# Refining a nanobody against a *Carbonactinospora thermoautotrophica* regulatory protein

The starting design is a nanobody that sits across the strands and adjoining loops of its target, a regulatory protein from *Carbonactinospora thermoautotrophica*. All structures and binding outcomes here are predicted, not measured.

Target sequence: MRYIPVDTSAMTFVAMGGAKPKIKDPKTGEVRVTEDGRTLYTVVLMAIRDDEGEQVKVTVAASEPPVFRAGMPVRVEGLEAFGWETKDPRTGELRHGIAFRAASITPLAAAVKGAA

Starting nanobody: QVQLVETGGGLVQTGGSLRLSCKASGRLTSNTLIGWFRQAPGKERDFVAKIFWSVPVATYADSVKGRFTISRDNASNMVYLLMNNLKPEDTAVYYCAALVVRINPDGYAELYKYWGQGTQVTVSS

Here is the predicted structure of the unmutated complex.
């Protein structure tokens, strides 16, 4: 799997809801955790470039649950895209898509304090 | 529903300055960005700058960074574009825009766009 950096310099991001733990095992509710002990979360964002918007789902690791709400402006750093492919175990059909991860997602109001 | 009216366009010499104003009528929320776009004759509309309504954080096109400043006054429903060190390539019709993120109950999001009528900026050599 290759990670492709996404140029976000012309993009603006708005959270569309709260962060959700990324589930590893639906039966037990076990969440995905990084080797350094951070939990993986998914956040749905509106990515806005110029006057065009696109809904994107982004994975981020955090030590504590991020606090986002619908409509909240956020800063996204270290955004990367990667392709995935898997075989559907029930049908044998190949499935593929593009997933996104970020190094950080922070509320924009918090990101600007002390910067004035 | 947002209505936008631009003012402050005009003729200015290279190196000069202008300040554009955009008066918004209607309800502006934390889901709103206000921005400026421009269109020169025979060219596509280009992004210039935008700012969140709720947080004073702006994004600029590379071609205007360091020369243009966007700001807003929440109390008066105004957004401004201060344009310094103007160049002939800045000549265009400048449009104010409101970009409103709407999040539907079903989880779909839409970006609603509202445009002003435009104001002409002409930078002479």
């Amino acid at each position: 799997m290759r990670y492709i950096p996404v140029d976000t310099s012309a993009m603006t991001f708005v959270a569309m809801g709260g962060a959700k733990p990324k589930i590893k095992d639906p039966k037990t509710g076990e969440v995905r955790v990084t080797e350094d002990g951070r939990t993986l979360y998914t956040v749905v964002l509106m990515a806005i470039r110029d006057d065009e918007g696109e809904q994107v789902k982004v994975t981020v690791a955090a030590s504590e649950p991020p606090v986002f709400r619908a409509g909240m402006p956020v800063r996204v750093e270290g955004l990367e895209a990667f392709g995935w492919e898997t075989k559907d175990p029930r049908t044998g059909e190949l499935r593929h898509g593009i997933a996104f991860r970020a190094a950080s997602i922070t509320p924009l109001a918090a990101a600007v304090k002390g910067a004035a | 529903q947002v209505q936008l009216v631009e003012t402050g366009g005009g003729l200015v010499q290279t190196g000069g300055s202008l300040r554009l104003s955009c008066k918004a009528s209607g309800r502006l929320t934390s889901n709103t960005l206000i921005g400026w776009f421009r269109q020169a004759p025979g060219k596509e509309r280009d992004f210039v700058a935008k700012i969140f309504w709720s947080v004073p954080v702006a994004t600029y096109a590379d071609s205007v960074k360091g020369r243009f400043t966007i700001s807003r006054d929440n109390a008066s429903n105004m957004v401004y574009l201060l344009m310094n060190n103007l160049k002939p390539e800045d000549t265009a019709v400048y449009y104010c825009a409101a970009l409103v993120v709407r999040i539907n109950p079903d989880g779909y999001a839409e970006l609603y766009k509202y445009w002003g009528q435009g104001t002409q900026v002409t930078v002479s050599s």

Numbering is sequential along each chain, and residues belong to the nanobody unless marked as the target's. In CDR2, Phe52 rests on target Thr12, Val14, Pro73 and Leu108. In CDR3, Val101, Ile103 and Leu111 cover a hydrophobic surface that includes target Val14, Met16, Met46 and Ile48. Leu99, Lys113 and the framework aromatics Phe37, Phe47 and Trp115 surround an acidic loop bearing target Asp50 and Asp51.

## 1. Thr59Val/Ile103Val/Lys113Met

Thr59 grazes target Ser9 and Thr12, Ile103 lies against target Met16 and Ala70, and Lys113 forms a salt bridge with target Asp51. With all three swapped, predicted affinity falls sharply, and the variant has no reliable placement. Methionine cannot keep the salt bridge and valine has less reach than isoleucine, so either may contribute. The starting design is kept.

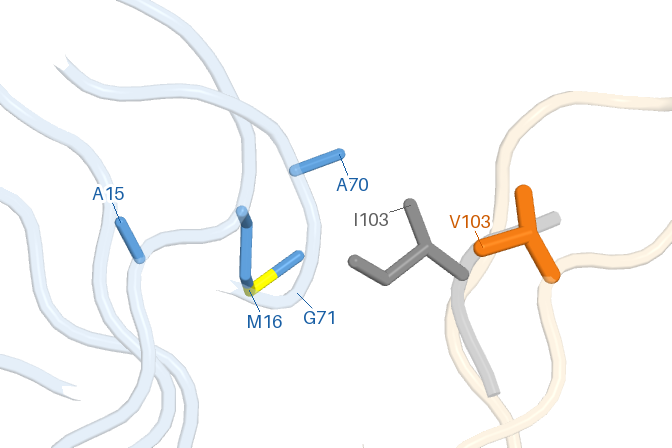
Ile103Val is overlaid on the earlier pose near target Met16 and Ala70, with the old side chain gray, the new one orange and target residues blue. These views use one predicted model apiece and draw its polar contacts as dashes; the discussion ignores those that don't recur across predictions.

## 2. Phe52Tyr/Ile103Asn/Leu111Phe

These swaps alter Phe52 beside target Pro73, Ile103 beside target Met16, and Leu111, which meets target Ile48 and Glu52. The variant is a much poorer predicted binder, with no dependable pose. Added polarity at hydrophobic contacts or crowding at position 111 could be responsible.

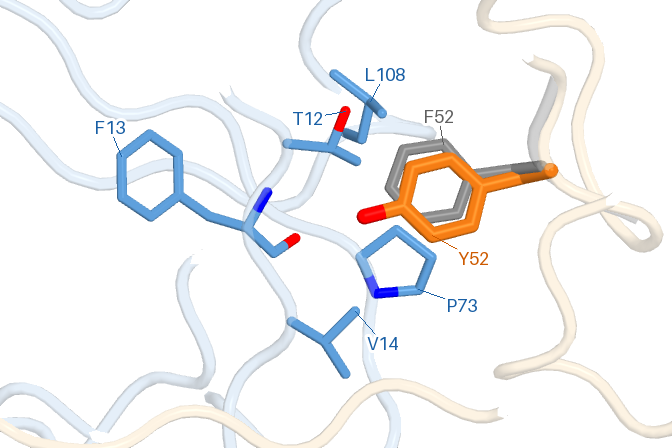
Phe52Tyr is laid onto the earlier pose among target Thr12, Val14, Pro73 and Leu108.

## 3. Arg102Pro

Arg102 in CDR3 makes no consistent contact with the target. With proline there, predicted binding is greatly reduced and the complex is uncertain. No lost contact explains this. Proline restricts the backbone, perhaps in a way this particular loop sequence cannot accommodate.

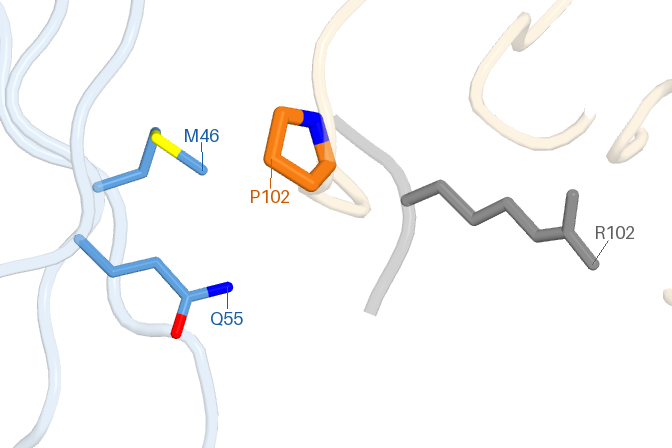
Arg102Pro is shown with target Met46 and Gln55.

## 4. Ile34Leu/Tyr108Ser/Glu110Ile

Ile34 in CDR1 has no regular target partner. In CDR3, Tyr108 brushes target Met16 and Gln55, and Glu110 brushes target Met46. Predicted affinity rises, and this variant becomes the best design so far.

The new residues touch the target just as sparingly, and Val57 loses its contact with target Val112, so the contacts do not explain the gain. Removing a charge near a methionine may help, as may a change in loop shape.

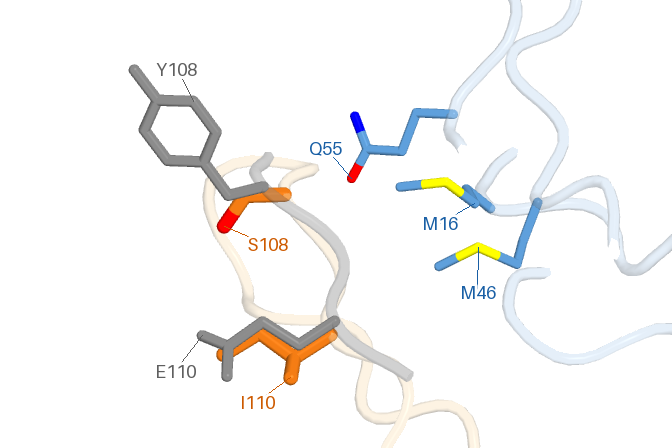
Tyr108Ser and Glu110Ile appear beside target Met16, Met46 and Gln55.

## 5. Ile110Val

This swap shortens Ile110, which only skims target Met46. Predicted binding is essentially unchanged, and isoleucine stays. Valine makes the same faint contact, suggesting that the extra carbon contributes little.

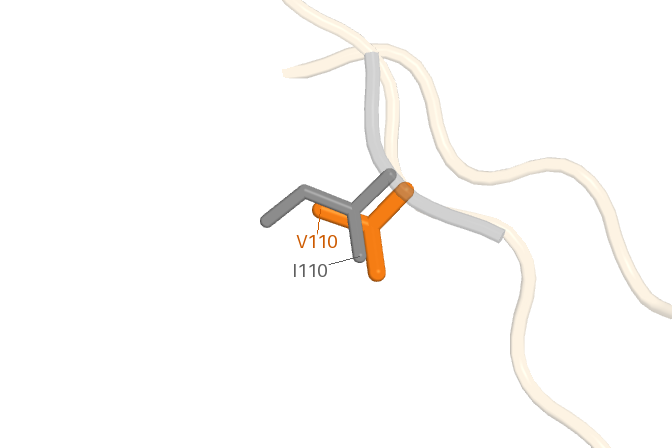
Ile110Val is shown with no target residue near enough to draw.

## 6. Lys50Ser/Val55Lys/Thr59Ser

In CDR2 of the best design so far, Lys50 contacts target Thr12, Thr59 contacts target Ala10, and Val55 nestles against target Pro73, Leu108 and Ala109. Predicted affinity decreases steeply, and no convincing pose emerges. A charge on the nonpolar patch around position 55 is a plausible cause, although the two serines also offer less packing surface.

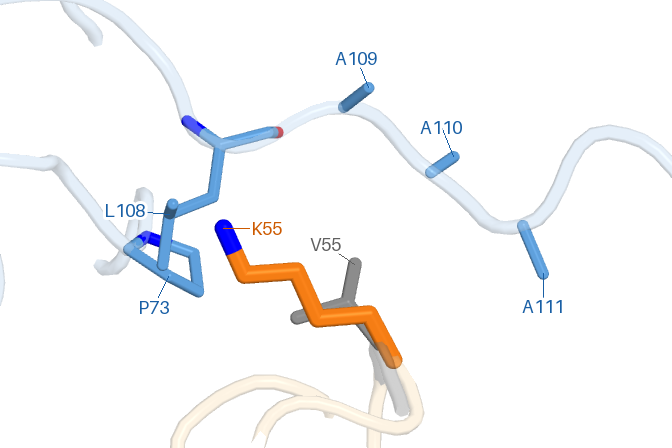
Val55Lys is superimposed on the earlier pose near target Pro73, Leu108 and Ala109.

## 7. Ser54Arg/Val55Trp/Val57Trp

These swaps enlarge Ser54, which grazes target Pro73, and the two valines that share target Leu108. The result is a poorer predicted binder. Trp55 meets target Pro73 and Ala109, and Trp57 meets target Leu108 and Ala109, but Arg54 finds no lasting partner and Lys50 leaves target Thr12. The larger side chains may hold CDR2 in a less snug position.

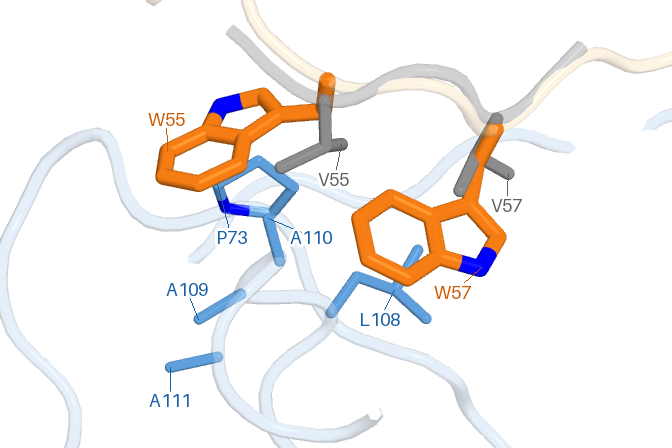
Val55Trp and Val57Trp are shown with target Pro73, Leu108 and Ala109.

## 8. Thr32Val/Ser108Tyr/Ala109Gly

Thr32 has no stable target contact, while Ser108 lightly touches target Met16 and Gln55. The nanobody's Ala109 rests on that methionine and hydrogen-bonds through its backbone to that glutamine. Predicted binding is strongly reduced, and the variant is dropped. Without a trustworthy pose, the contacts cannot show which swap is responsible.

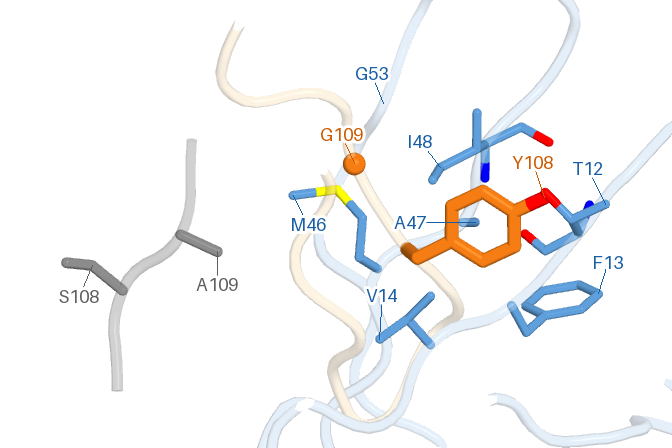
Ser108Tyr and Ala109Gly are laid onto the earlier pose, with target Val14, Met46 and Ile48 among the residues drawn.

## 9. Arg102Pro

The swap from variant 3 now enters a design carrying Leu34, Ser108 and Ile110, where Arg102 still lacks a consistent partner. Predicted affinity increases, making this the best design so far.

Pro102 brushes target Met16 and Met46, Val101 gains target Met16, and Leu111 gains target Gly53. Meanwhile Leu33, Thr59 and Ile103 lose their packing against target Thr12, Ala10 and Met16, respectively. The same swap thus has opposite effects in two backgrounds, perhaps because the changes of variant 4 let CDR3 adopt a shape that proline supports.

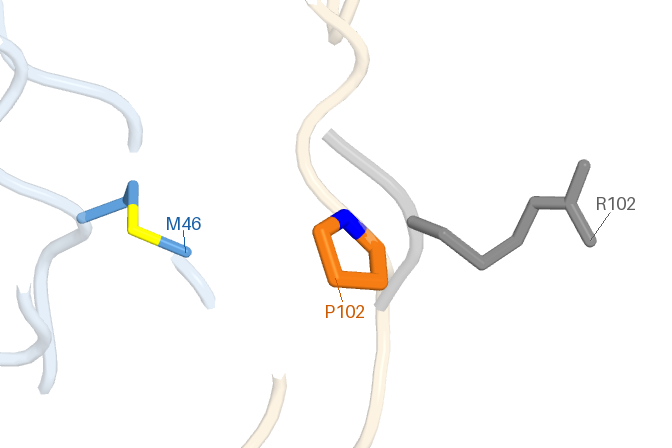
Arg102Pro is drawn beside target Met46.

## 10. Thr29Gly/Ala109Gly

Thr29 in CDR1 has no persistent target contact, and the nanobody's Ala109 makes its backbone hydrogen bond to target Gln55. Predicted binding is improved, and both glycines are carried forward.

Gly109 keeps the bond, which needs no side chain. Asn31 gains a backbone-to-backbone hydrogen bond with target Gly71, Pro102 settles onto target Met16, and Leu111 reaches target Met46, although Lys50 leaves target Thr12. Glycine's flexibility may let the loops fit more closely, but neither swap can be credited alone.

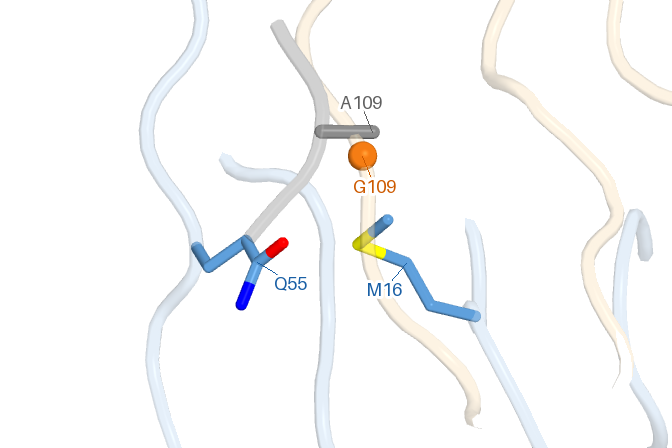
Ala109Gly appears with target Met16 and Gln55.

## 11. Leu99Thr/Pro102Phe

Leu99 presses against target Asp51, and Pro102 against target Met16. This variant is a far poorer predicted binder and cannot be placed with confidence. Threonine may be too short to replace leucine, while phenylalanine adds bulk and removes proline's backbone restraint.

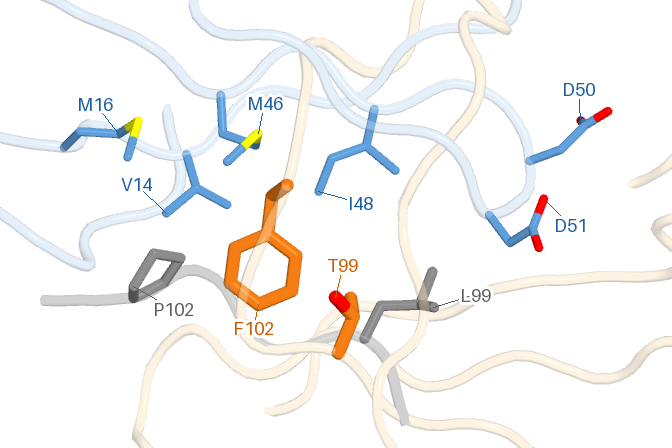
Leu99Thr and Pro102Phe are overlaid on the earlier pose near target Met16, Met46 and Asp51.

## 12. Gly109His/Leu111Val

Gly109 bonds to target Gln55, and Leu111 spans target Met46, Ile48, Glu52 and Gly53. Predicted affinity falls by a wide margin, leaving the binding mode unresolved. Histidine may crowd the loop, valine may underfill the leucine's site, or both.

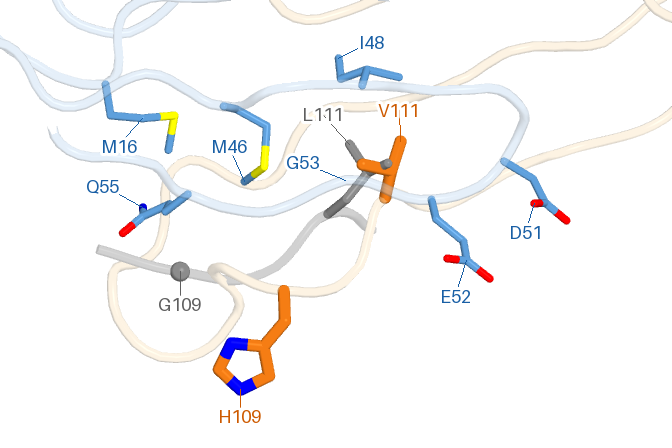
Gly109His and Leu111Val are shown with target Met16, Met46, Ile48 and Gln55.

## 13. Phe52Ala

This swap removes the ring that now lies on target Thr12, Pro73 and Leu108. Predicted affinity decreases. Ala52 holds no steady contact, and Val55 trades target Ala109 for target Pro73. Leu33 picks up target Thr12 and Ile48, which may partly offset the lost aromatic packing.

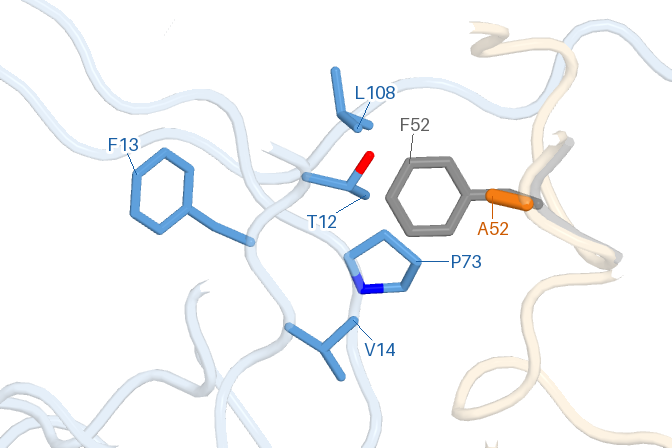
Phe52Ala is drawn among target Thr12, Val14, Pro73 and Leu108.

## 14. Leu99Val

Here Leu99, beside target Asp51, changes alone. Predicted binding is severely reduced, with no credible pose. Valine is also hydrophobic, so shape probably matters: like the threonine of variant 11, it is shorter than leucine and branches closer to the backbone.

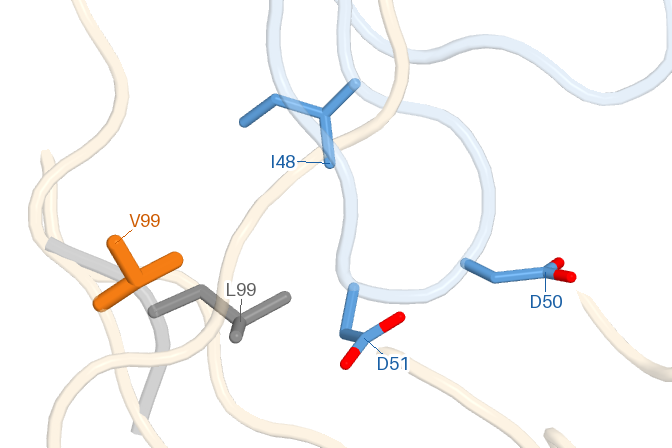
Leu99Val is superimposed on the earlier pose beside target Ile48, Asp50 and Asp51.

## 15. Leu111Ala

Leu111, lying across target Met46, Ile48, Glu52 and Gly53, is trimmed to a methyl group. Predicted affinity falls sharply. Ala111 merely grazes target Met46. Lys50 regains target Thr12, but Lys113 loses its hydrogen bond to the backbone of target Asp51, and Trp115 loses contact with the same residue. Leucine therefore seems both to fill its own site and to steady its neighbors on the acidic loop.

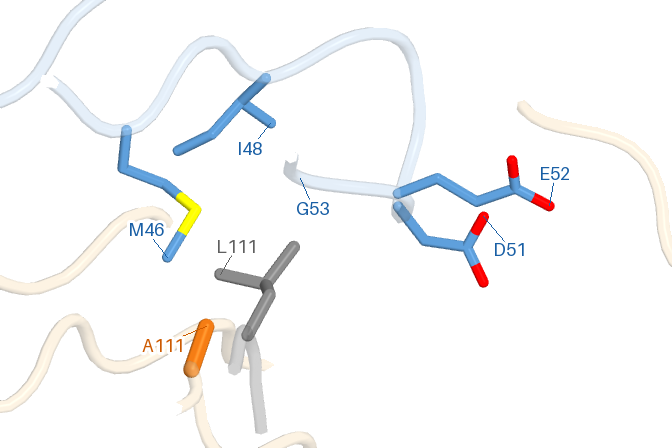
Leu111Ala appears with target Met46, Ile48, Asp51, Glu52 and Gly53.

## 16. Ser30Tyr/Phe52Leu/Gly107Gln

Ser30 hydrogen-bonds to the backbone of target Gly71, Phe52 covers target Thr12, Pro73 and Leu108, and Gly107 skims target Met16, Val44 and Gln55. The variant is a much poorer predicted binder.

The pose shifts: Tyr30, Asn31 and Ile103 all lose target Gly71, and Leu52 misses target Leu108. A backbone hydrogen bond from Gln107 to target Gln55 and packing of Ile110 against target Glu52 apparently fail to compensate.

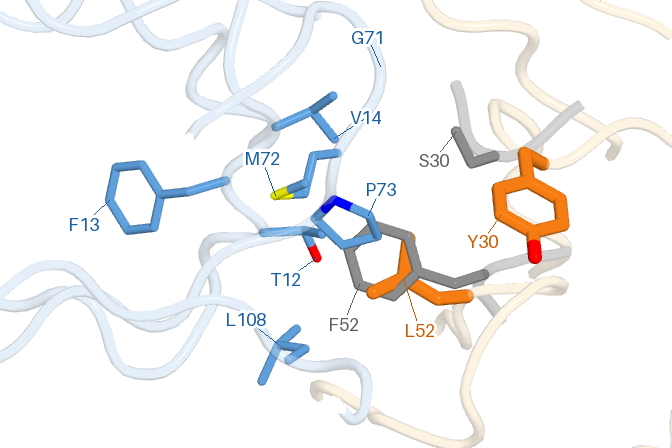
Ser30Tyr and Phe52Leu are shown with target Thr12, Gly71, Pro73 and Leu108.

## The final design and what the target favors

The overall best is variant 10, a far better predicted binder than the start, with a confidently modelled interface. It carries Thr29Gly/Ile34Leu/Arg102Pro/Tyr108Ser/Ala109Gly/Glu110Ile.

Final nanobody: QVQLVETGGGLVQTGGSLRLSCKASGRLGSNTLLGWFRQAPGKERDFVAKIFWSVPVATYADSVKGRFTISRDNASNMVYLLMNNLKPEDTAVYYCAALVVPINPDGSGILYKYWGQGTQVTVSS

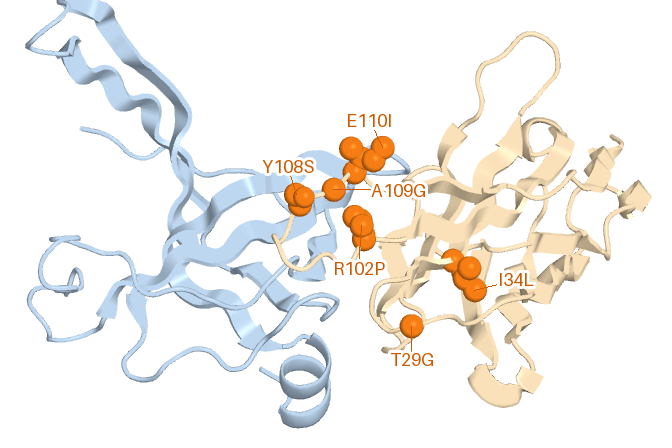
The whole final complex shows the target in pale blue, the nanobody in pale orange and side chains that differ from the start as orange spheres.

The predictions favor three anchors, each supported by a single swap: leucine at 111 over target Met46 and Ile48, leucine at 99 against target Asp51, and a large hydrophobic side chain, here phenylalanine, at 52 against target Pro73 and Leu108. Around the acidic loop, the model retains the framework aromatics and a positive Lys113, which forms salt bridges with target Asp51 and Glu52. Compact nonpolar residues at 55 and 57 suit the target's helix, while Val101 and Ile103 cover target Val14, Met46 and Ala70.

Backbone fit appears to matter too. The favored design has Ser30 and Asn31 hydrogen-bonded to target Gly71, Gly109 bonded to target Gln55, and Pro102 on target Met16, although that proline helps only in a suitable background. The predictions argue most clearly against shrinking the anchors. Less certainly, since these swaps come in groups, they disfavor charge or bulk near the target's helix, large residues at 30, 102 and 109, and loss of the charge at 113.